Biochemist: The target is a transcriptional regulator: MLIGELSRRTDVHPHQLRYYESQGLLAPRRSAGGYREYTEDAVLIVTQIRQLLAAGLSTQEIRFLQPCVTGAAPDLEPCPEALTTLRARLGGLDAQIETLGRSRRALQEHIEATERRMPDRSRECEPSAVGSSG

The starting minibinder is: LKEEFLEIIDELRQYATPEQRRELDDFEDYLLMVFNGEDEDISLNDGMLQYFIQFLAEMAEEIRASREARAQ

Computed backbone of the complex, before any changes:
Amino acid sequence: MLIGELSRRTDVHPHQLRYYESQGLLAPRRSAGGYREYTEDAVLIVTQIRQLLAAGLSTQEIRFLQPCVTGAAPDLEPCPEALTTLRARLGGLDAQIETLGRSRRALQEHIEATERRMPDRSRECEPSAVGSSG
Amino acid sequence: LKEEFLEIIDELRQYATPEQRRELDDFEDYLLMVFNGEDEDISLNDGMLQYFIQFLAEMAEEIRASREARAQ
């Protein structure tokens, strides 16, 4: 398939696909006319790249892991390097979730404190939908 | 930096064939998507900047070669 069809099937911009190629993540062959040609496997490979980017891996990390990533996602071939990298990423995400949770709680406290100072309390967190205290 | 890439694209567009203009338009669309943060899974990095620079350099060469061929 040509790059336009791959782009439509994966919902990835053609220049993003060419960027993946420039990073060594995608290896199309060249047709007689000089166009990029992709096998059906390219759909899976692009999907895997997107999933790993969404998990916070860099293109360099993804390239390093690609020999361990075989078959359809999520059927990753287990290898110690891939598992270690994924676990480190998970730890980082857990830390981010905790930080966001703290920020959310702090904002909620500020909102509640501000509401206590409002002259008209009849709209106490417009509970209809509430801003319940909580 | 976005504006600098857009200026280069506009400069190249003036000398491009219709097909090359379509390629430049497609590239501009991608560049704006990246710089404007329209895809949360994509963040600008040095590898993308190198890709942008390399694409524009190659396009400039193709446009120059096309102009020389037409001048023959």

Structural biologist: All structures and binding effects here are computed estimates, untested by experiment.

Biochemist: Does swapping in Phe27His and Tyr51Phe make the binder outperform the start, our first reference?

Structural biologist: No, it is predicted to underperform. Phe27 in helix 2 rests on target His15, while Tyr51 in helix 3 hydrogen-bonds to that histidine and lies against target Arg18 and Tyr19. The variant has no reliable placement, so neither swap can be singled out.

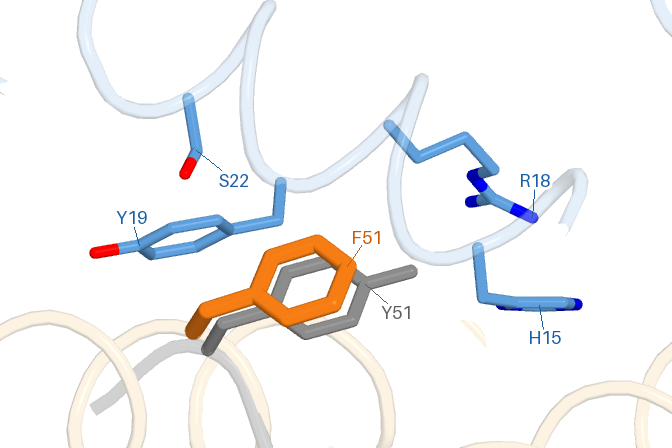
Tyr51Phe near target His15, Arg18 and Tyr19, with the old side chain gray, the new orange and the target blue. The close-ups each come from a single predicted structure, whose polar contacts are dashed; some don't hold up in repeat predictions, and the text doesn't count them.

Biochemist: Do Glu23Gln and Tyr30Arg, in helix 2, improve affinity?

Structural biologist: No, predicted affinity drops sharply. Glu23 only grazes target His15, but Tyr30 covers target His13, His15 and Gln16, hydrogen-bonding to the last. The new pose is uncertain; flexible, charged arginine may replace that ring poorly.

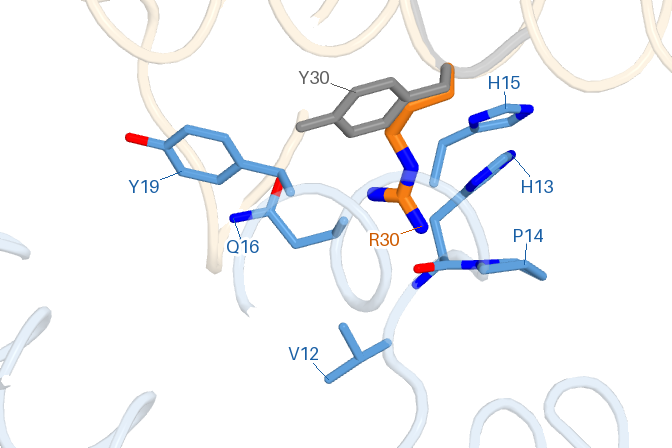
Tyr30Arg, overlaid on the earlier pose, near target His13, His15 and Gln16.

Biochemist: Do Gly47Ser and Met48Ile, in helix 3, leave affinity intact?

Structural biologist: Predicted affinity actually increases, making this the reference. Where glycine hardly reaches, Ser47 touches and hydrogen-bonds to target Tyr19, and Ile48 keeps methionine's contact with that ring. Binder Asn45 loses its bond to Tyr19, while binder Asp41 settles against target Arg50.

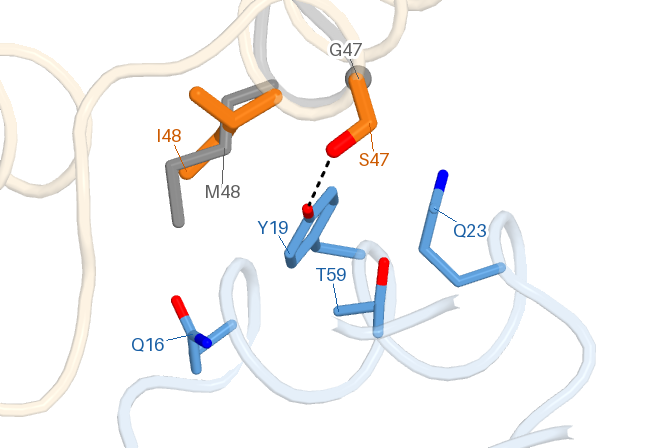
Gly47Ser and Met48Ile near target Tyr19 and Gln23.

Biochemist: How do Ser47Met and Phe55Asp, in helix 3, alter recognition?

Structural biologist: Modelled recognition worsens greatly. The swaps remove the hydroxyl bonded to target Tyr19 and a ring lying against target His15. Either loss could matter, and no dependable pose emerges.

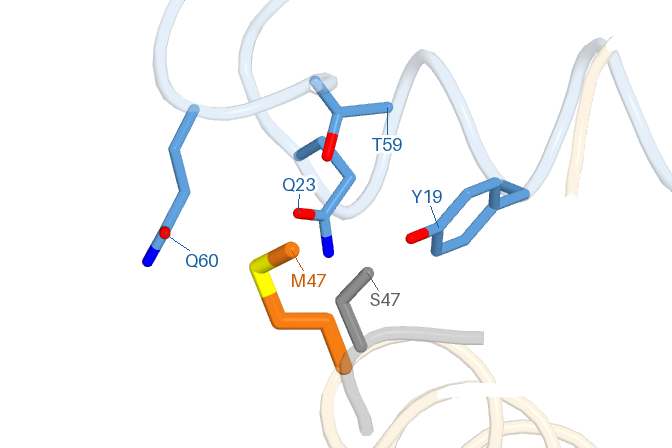
Ser47Met near target Tyr19, Gln23 and Thr59.

Biochemist: With Asp26Ser in helix 2 and Asp39Ile and Asp41Glu in the loop, is binding tighter?

Structural biologist: Yes, it is predicted to be tighter, and this becomes the reference. Glu41 keeps the salt bridge to target Arg50 and, perhaps through its extra length, adds contact with target Leu53 and a hydrogen bond to Gln16. Ile39 gives up its Arg50 bridge, and position 26 stays peripheral. Binder Ile42 gains contact with target Tyr19, while binder Tyr30 loses its Gln16 bond.

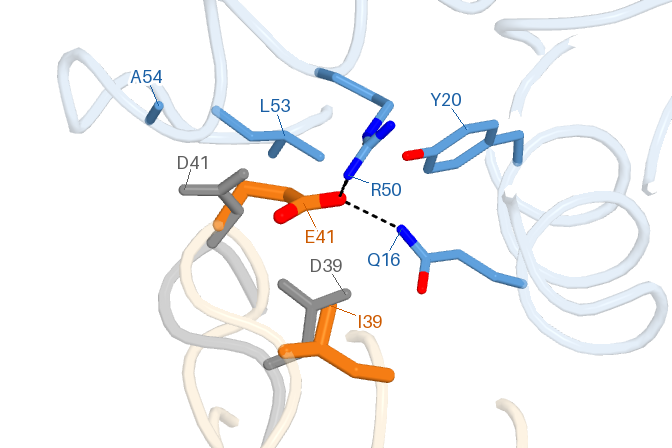
Asp41Glu and Asp39Ile near target Gln16, Arg50 and Leu53.

Biochemist: Do Ser26Gln, Asn45His and Ser47Met damage the interface?

Structural biologist: Yes, binding is expected to suffer. Gln26 reaches target Pro14 and His15, and Met47 meets target Tyr19, where both serines make only glancing contact in this reference. Loop position 45 stays marginal. These contacts don't explain the decline.

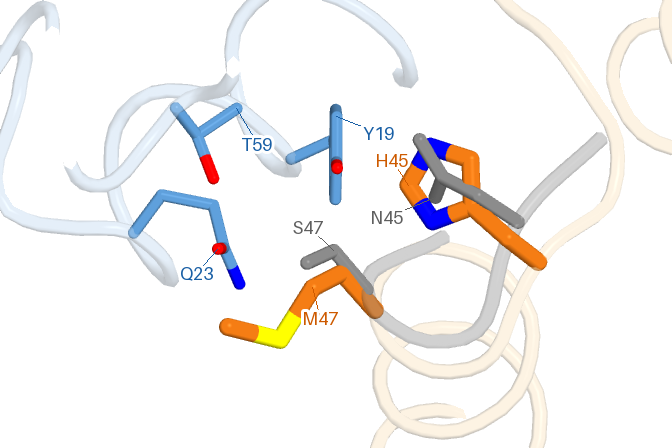
Ser47Met and Asn45His near target Tyr19 and Gln23.

Biochemist: Does the variant with Glu41Asn and Phe55Leu outperform the reference?

Structural biologist: No, it falls far behind in the predictions, with no trustworthy pose. Neutral asparagine cannot keep the salt bridge to target Arg50, and leucine may cover target His15 and Arg18 less well than phenylalanine.

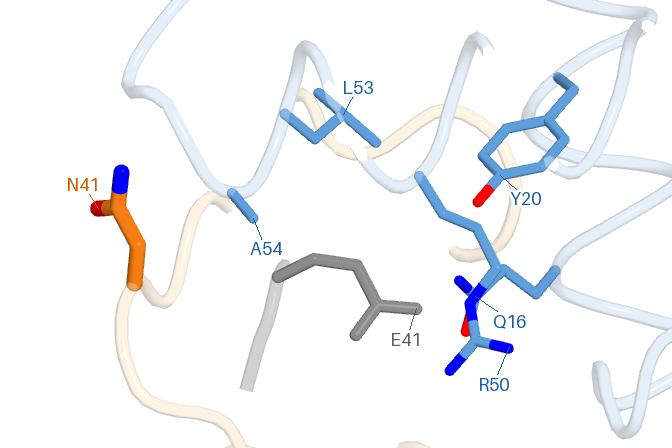
Glu41Asn, overlaid on the earlier pose, near target Gln16 and Arg50.

Biochemist: Do Asp29Asn, in helix 2, and Glu41Pro improve affinity?

Structural biologist: No, computed affinity drops steeply. Position 29 keeps its hydrogen bond to target His13. Pro41 still touches target Leu53 and Ala54 but loses the Arg50 bridge and Gln16 bond. That is the likelier cause, even though binder Tyr30 regains its own bond to Gln16.

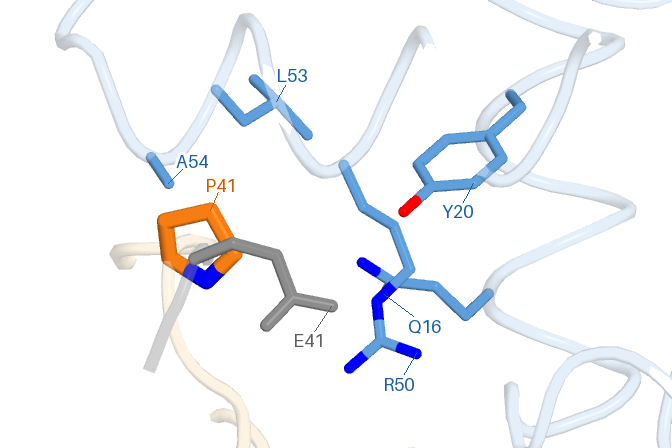
Glu41Pro near target Gln16, Arg50, Leu53 and Ala54.

Biochemist: Is affinity preserved with Glu23Asp and Tyr30Phe?

Structural biologist: It is actually predicted to increase, so both swaps join the reference. Asp23 retains the salt bridge to target Arg18 and adds a hydrogen bond to His15. Phe30 covers target His13, His15 and Gln16 as tyrosine does, suggesting the hydroxyl is dispensable. Binder Ile39 also comes against Gln16.

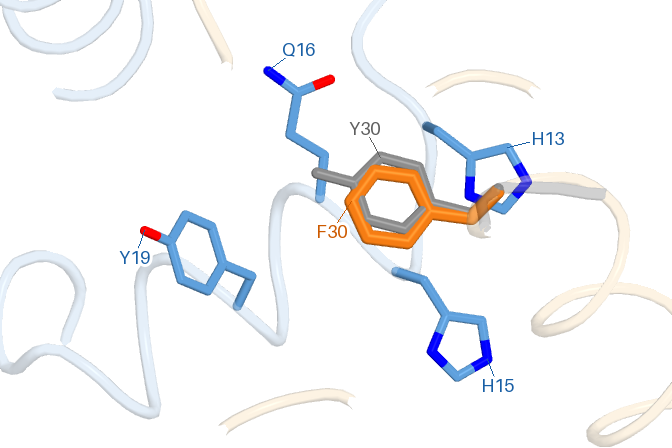
Tyr30Phe near target His13, His15 and Gln16.

Biochemist: What do Phe30Leu and Ile48Thr do to recognition?

Structural biologist: Predicted recognition becomes much worse. Leu30 keeps both target histidines but loses Gln16, and binder Glu41 loses contact with target Ala54. Thr48 still meets target Tyr19, though a smaller, more polar side chain may suit that ring less.

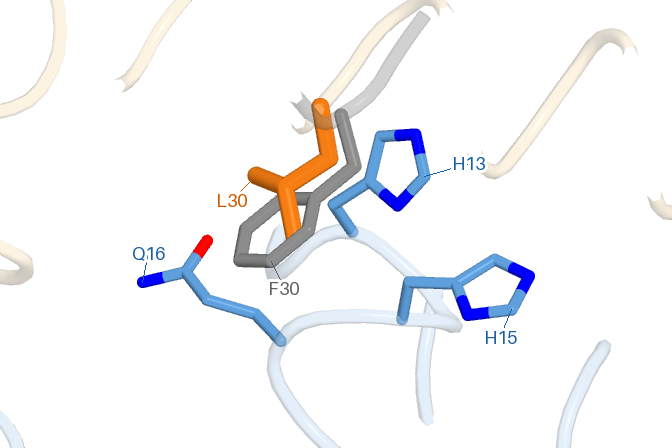
Phe30Leu near target His13, His15 and Gln16.

Biochemist: Do Asp23Lys, Phe30Leu and Tyr51Gln tighten binding?

Structural biologist: No, modelled binding is far weaker, and the pose is unresolved. Lysine puts a positive charge where an acid pairs with target Arg18, which may cause repulsion. Two binder rings that contact target His15 also disappear.

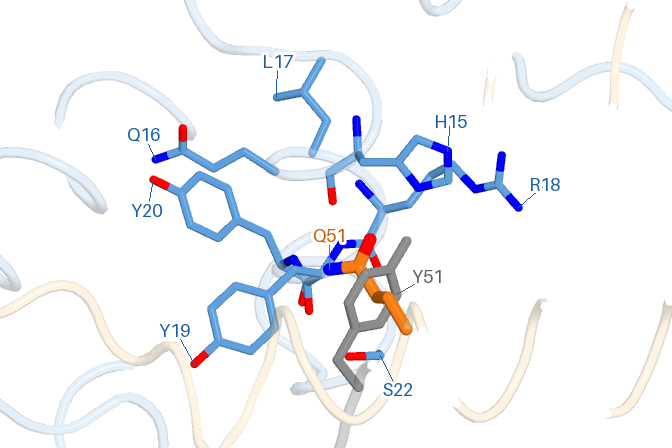
Tyr51Gln, overlaid on the earlier pose, near target His15, Arg18 and Tyr19.

Biochemist: Would Asp23Thr, Ile48His and Tyr51Met harm the interface?

Structural biologist: Yes, predicted binding suffers badly. This step removes the charge facing target Arg18, the aliphatic contact with Tyr19 and the tyrosine bonded to His15. Any could contribute, and the new contacts cannot be placed reliably.

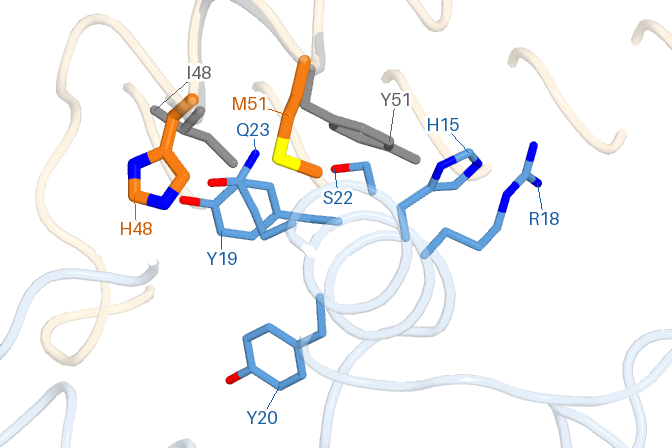
Tyr51Met and Ile48His, overlaid on the earlier pose, near target His15 and Tyr19.

Biochemist: Do Tyr51His and Phe55Leu together beat the reference?

Structural biologist: No, they are predicted to underperform by a wide margin. Both original rings lie against target His15 and Arg18. Smaller replacements may leave that surface poorly covered, though there is no firm pose to confirm it.

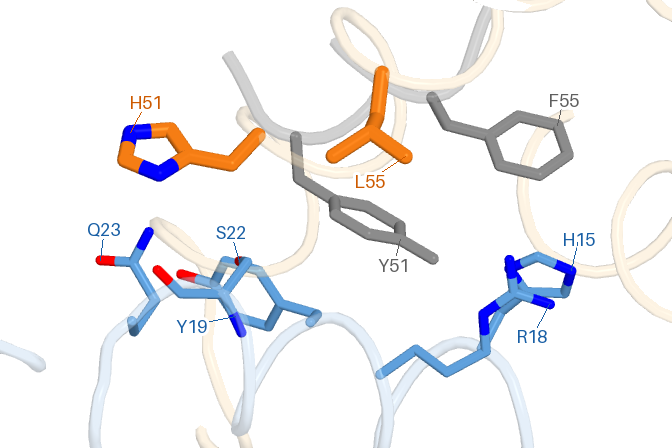
Tyr51His and Phe55Leu near target His15, Arg18 and Tyr19.

Biochemist: Does affinity improve with Asp23Glu and Asp29Tyr?

Structural biologist: No, computed affinity drops. Glu23 keeps aspartate's links to target His15 and Arg18, while Tyr29 trades a hydrogen bond to target His13 for packing. That trade may be the cost, but this step doesn't isolate it.

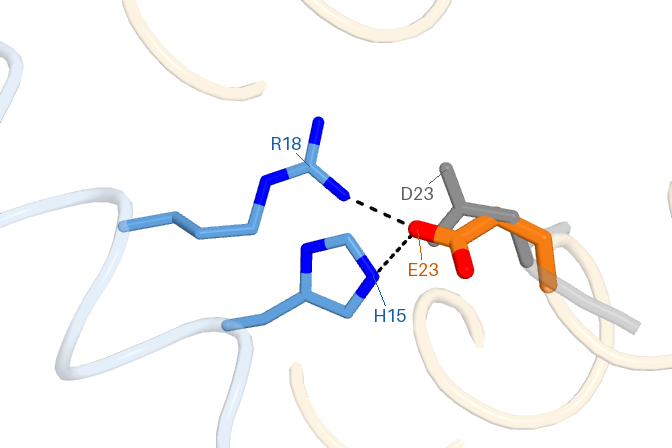
Asp23Glu near target His15 and Arg18.

Biochemist: Do Phe27Thr, Ser47Ile and Ile48Val leave affinity intact?

Structural biologist: No, predicted affinity falls heavily. Thr27 still touches target His15 and adds a hydrogen bond. Ile47 exchanges its bond to target Tyr19 for packing against Tyr19 and Gln23, and Val48 stays on Tyr19. Binder Phe30 also reaches Tyr19, and binder Tyr51 bonds to the His15 backbone. The contacts offer no clear explanation, though losing the Phe27 ring may matter.

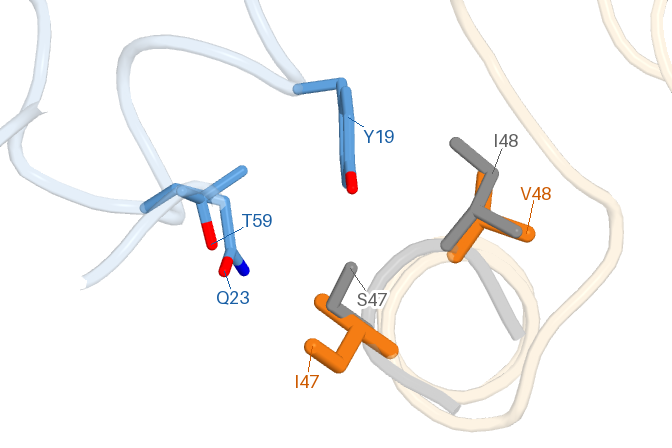
Ser47Ile and Ile48Val near target Tyr19 and Gln23.

Biochemist: How do Asn45Asp and Ile48Met affect recognition?

Structural biologist: Modelled recognition is about unchanged, so the reference stays. Position 45 still just brushes target Tyr19, and methionine rests against that ring as isoleucine does, suggesting either serves.

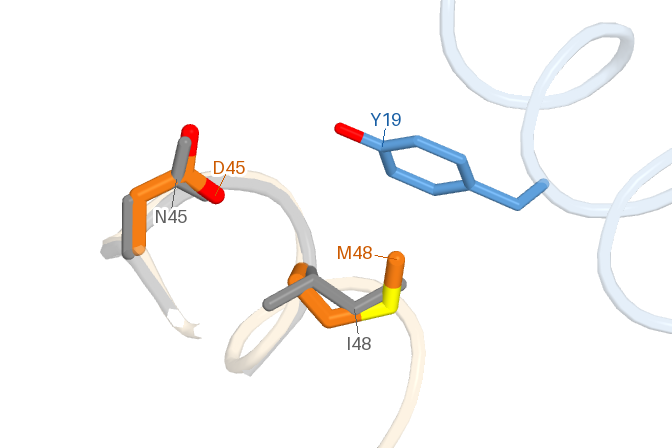
Ile48Met and Asn45Asp near target Tyr19.

Biochemist: Is binding tighter with Leu31Ala in helix 2 and Glu68Ala in helix 3?

Structural biologist: No, predicted binding is essentially the same, and neither swap is kept. Neither position steadily contacts the target, before or after. Binder Ser47 loses its bond to target Tyr19 without evident cost.

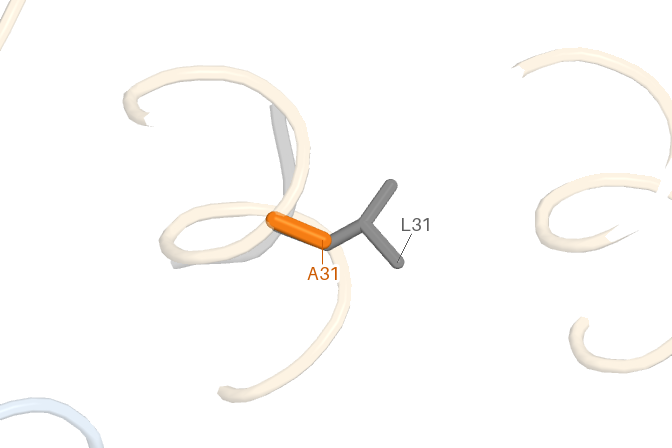
Leu31Ala, with no target residue close enough to draw.

Biochemist: Do Asp23Glu, Phe30Tyr and Phe55Ala damage the interface?

Structural biologist: Yes, binding is expected to suffer. Ala55 loses contact with target His15 and Arg18, and Glu23 here merely skims His15, without the Arg18 bridge. Both losses may contribute. Tyr30 keeps phenylalanine's contacts, binder Ile39 leaves target Gln16, and binder Tyr51 gains a bond to the His15 backbone.

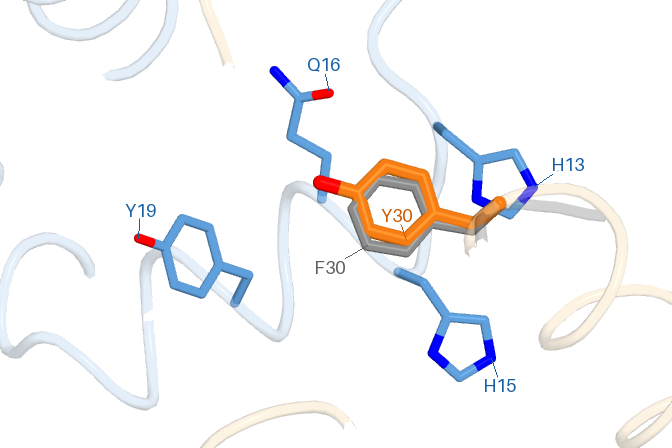
Phe30Tyr near target His13, His15 and Gln16.

Biochemist: Which design is best overall?

Structural biologist: The one carrying Glu23Asp, Asp26Ser, Tyr30Phe, Asp39Ile, Asp41Glu, Gly47Ser and Met48Ile. It is predicted to bind far better than the start, with a confidently modelled interface: LKEEFLEIIDELRQYATPEQRRDLDSFEDFLLMVFNGEIEEISLNDSILQYFIQFLAEMAEEIRASREARAQ

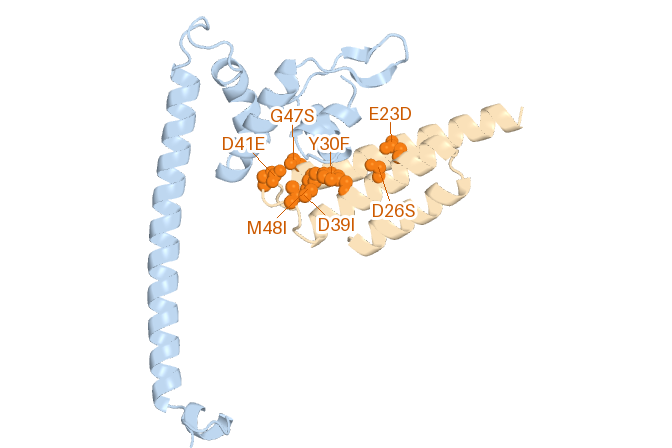
The final complex, with the target pale blue, the binder pale orange and changed side chains as orange spheres.

Biochemist: What does this target want from a binder?

Structural biologist: The predictions favor aromatic rings at binder Phe27, Phe30, Tyr51 and Phe55, gathered around target His15 and its neighbours. They also favor acids facing the target's arginines: binder Asp23 for Arg18, and binder Glu41 for Arg50 and nearby Gln16. Binder Asp29 offers target His13 a hydrogen bond, while target Tyr19 is served by the binder's small Ser47, hydrophobic Ile42 and isoleucine or methionine at 48.

They argue against shrinking those rings, removing or reversing the charges at 23 and 41, adding bulk at 47 or making 48 polar. Since every step combines swaps, each single-position preference remains an inference.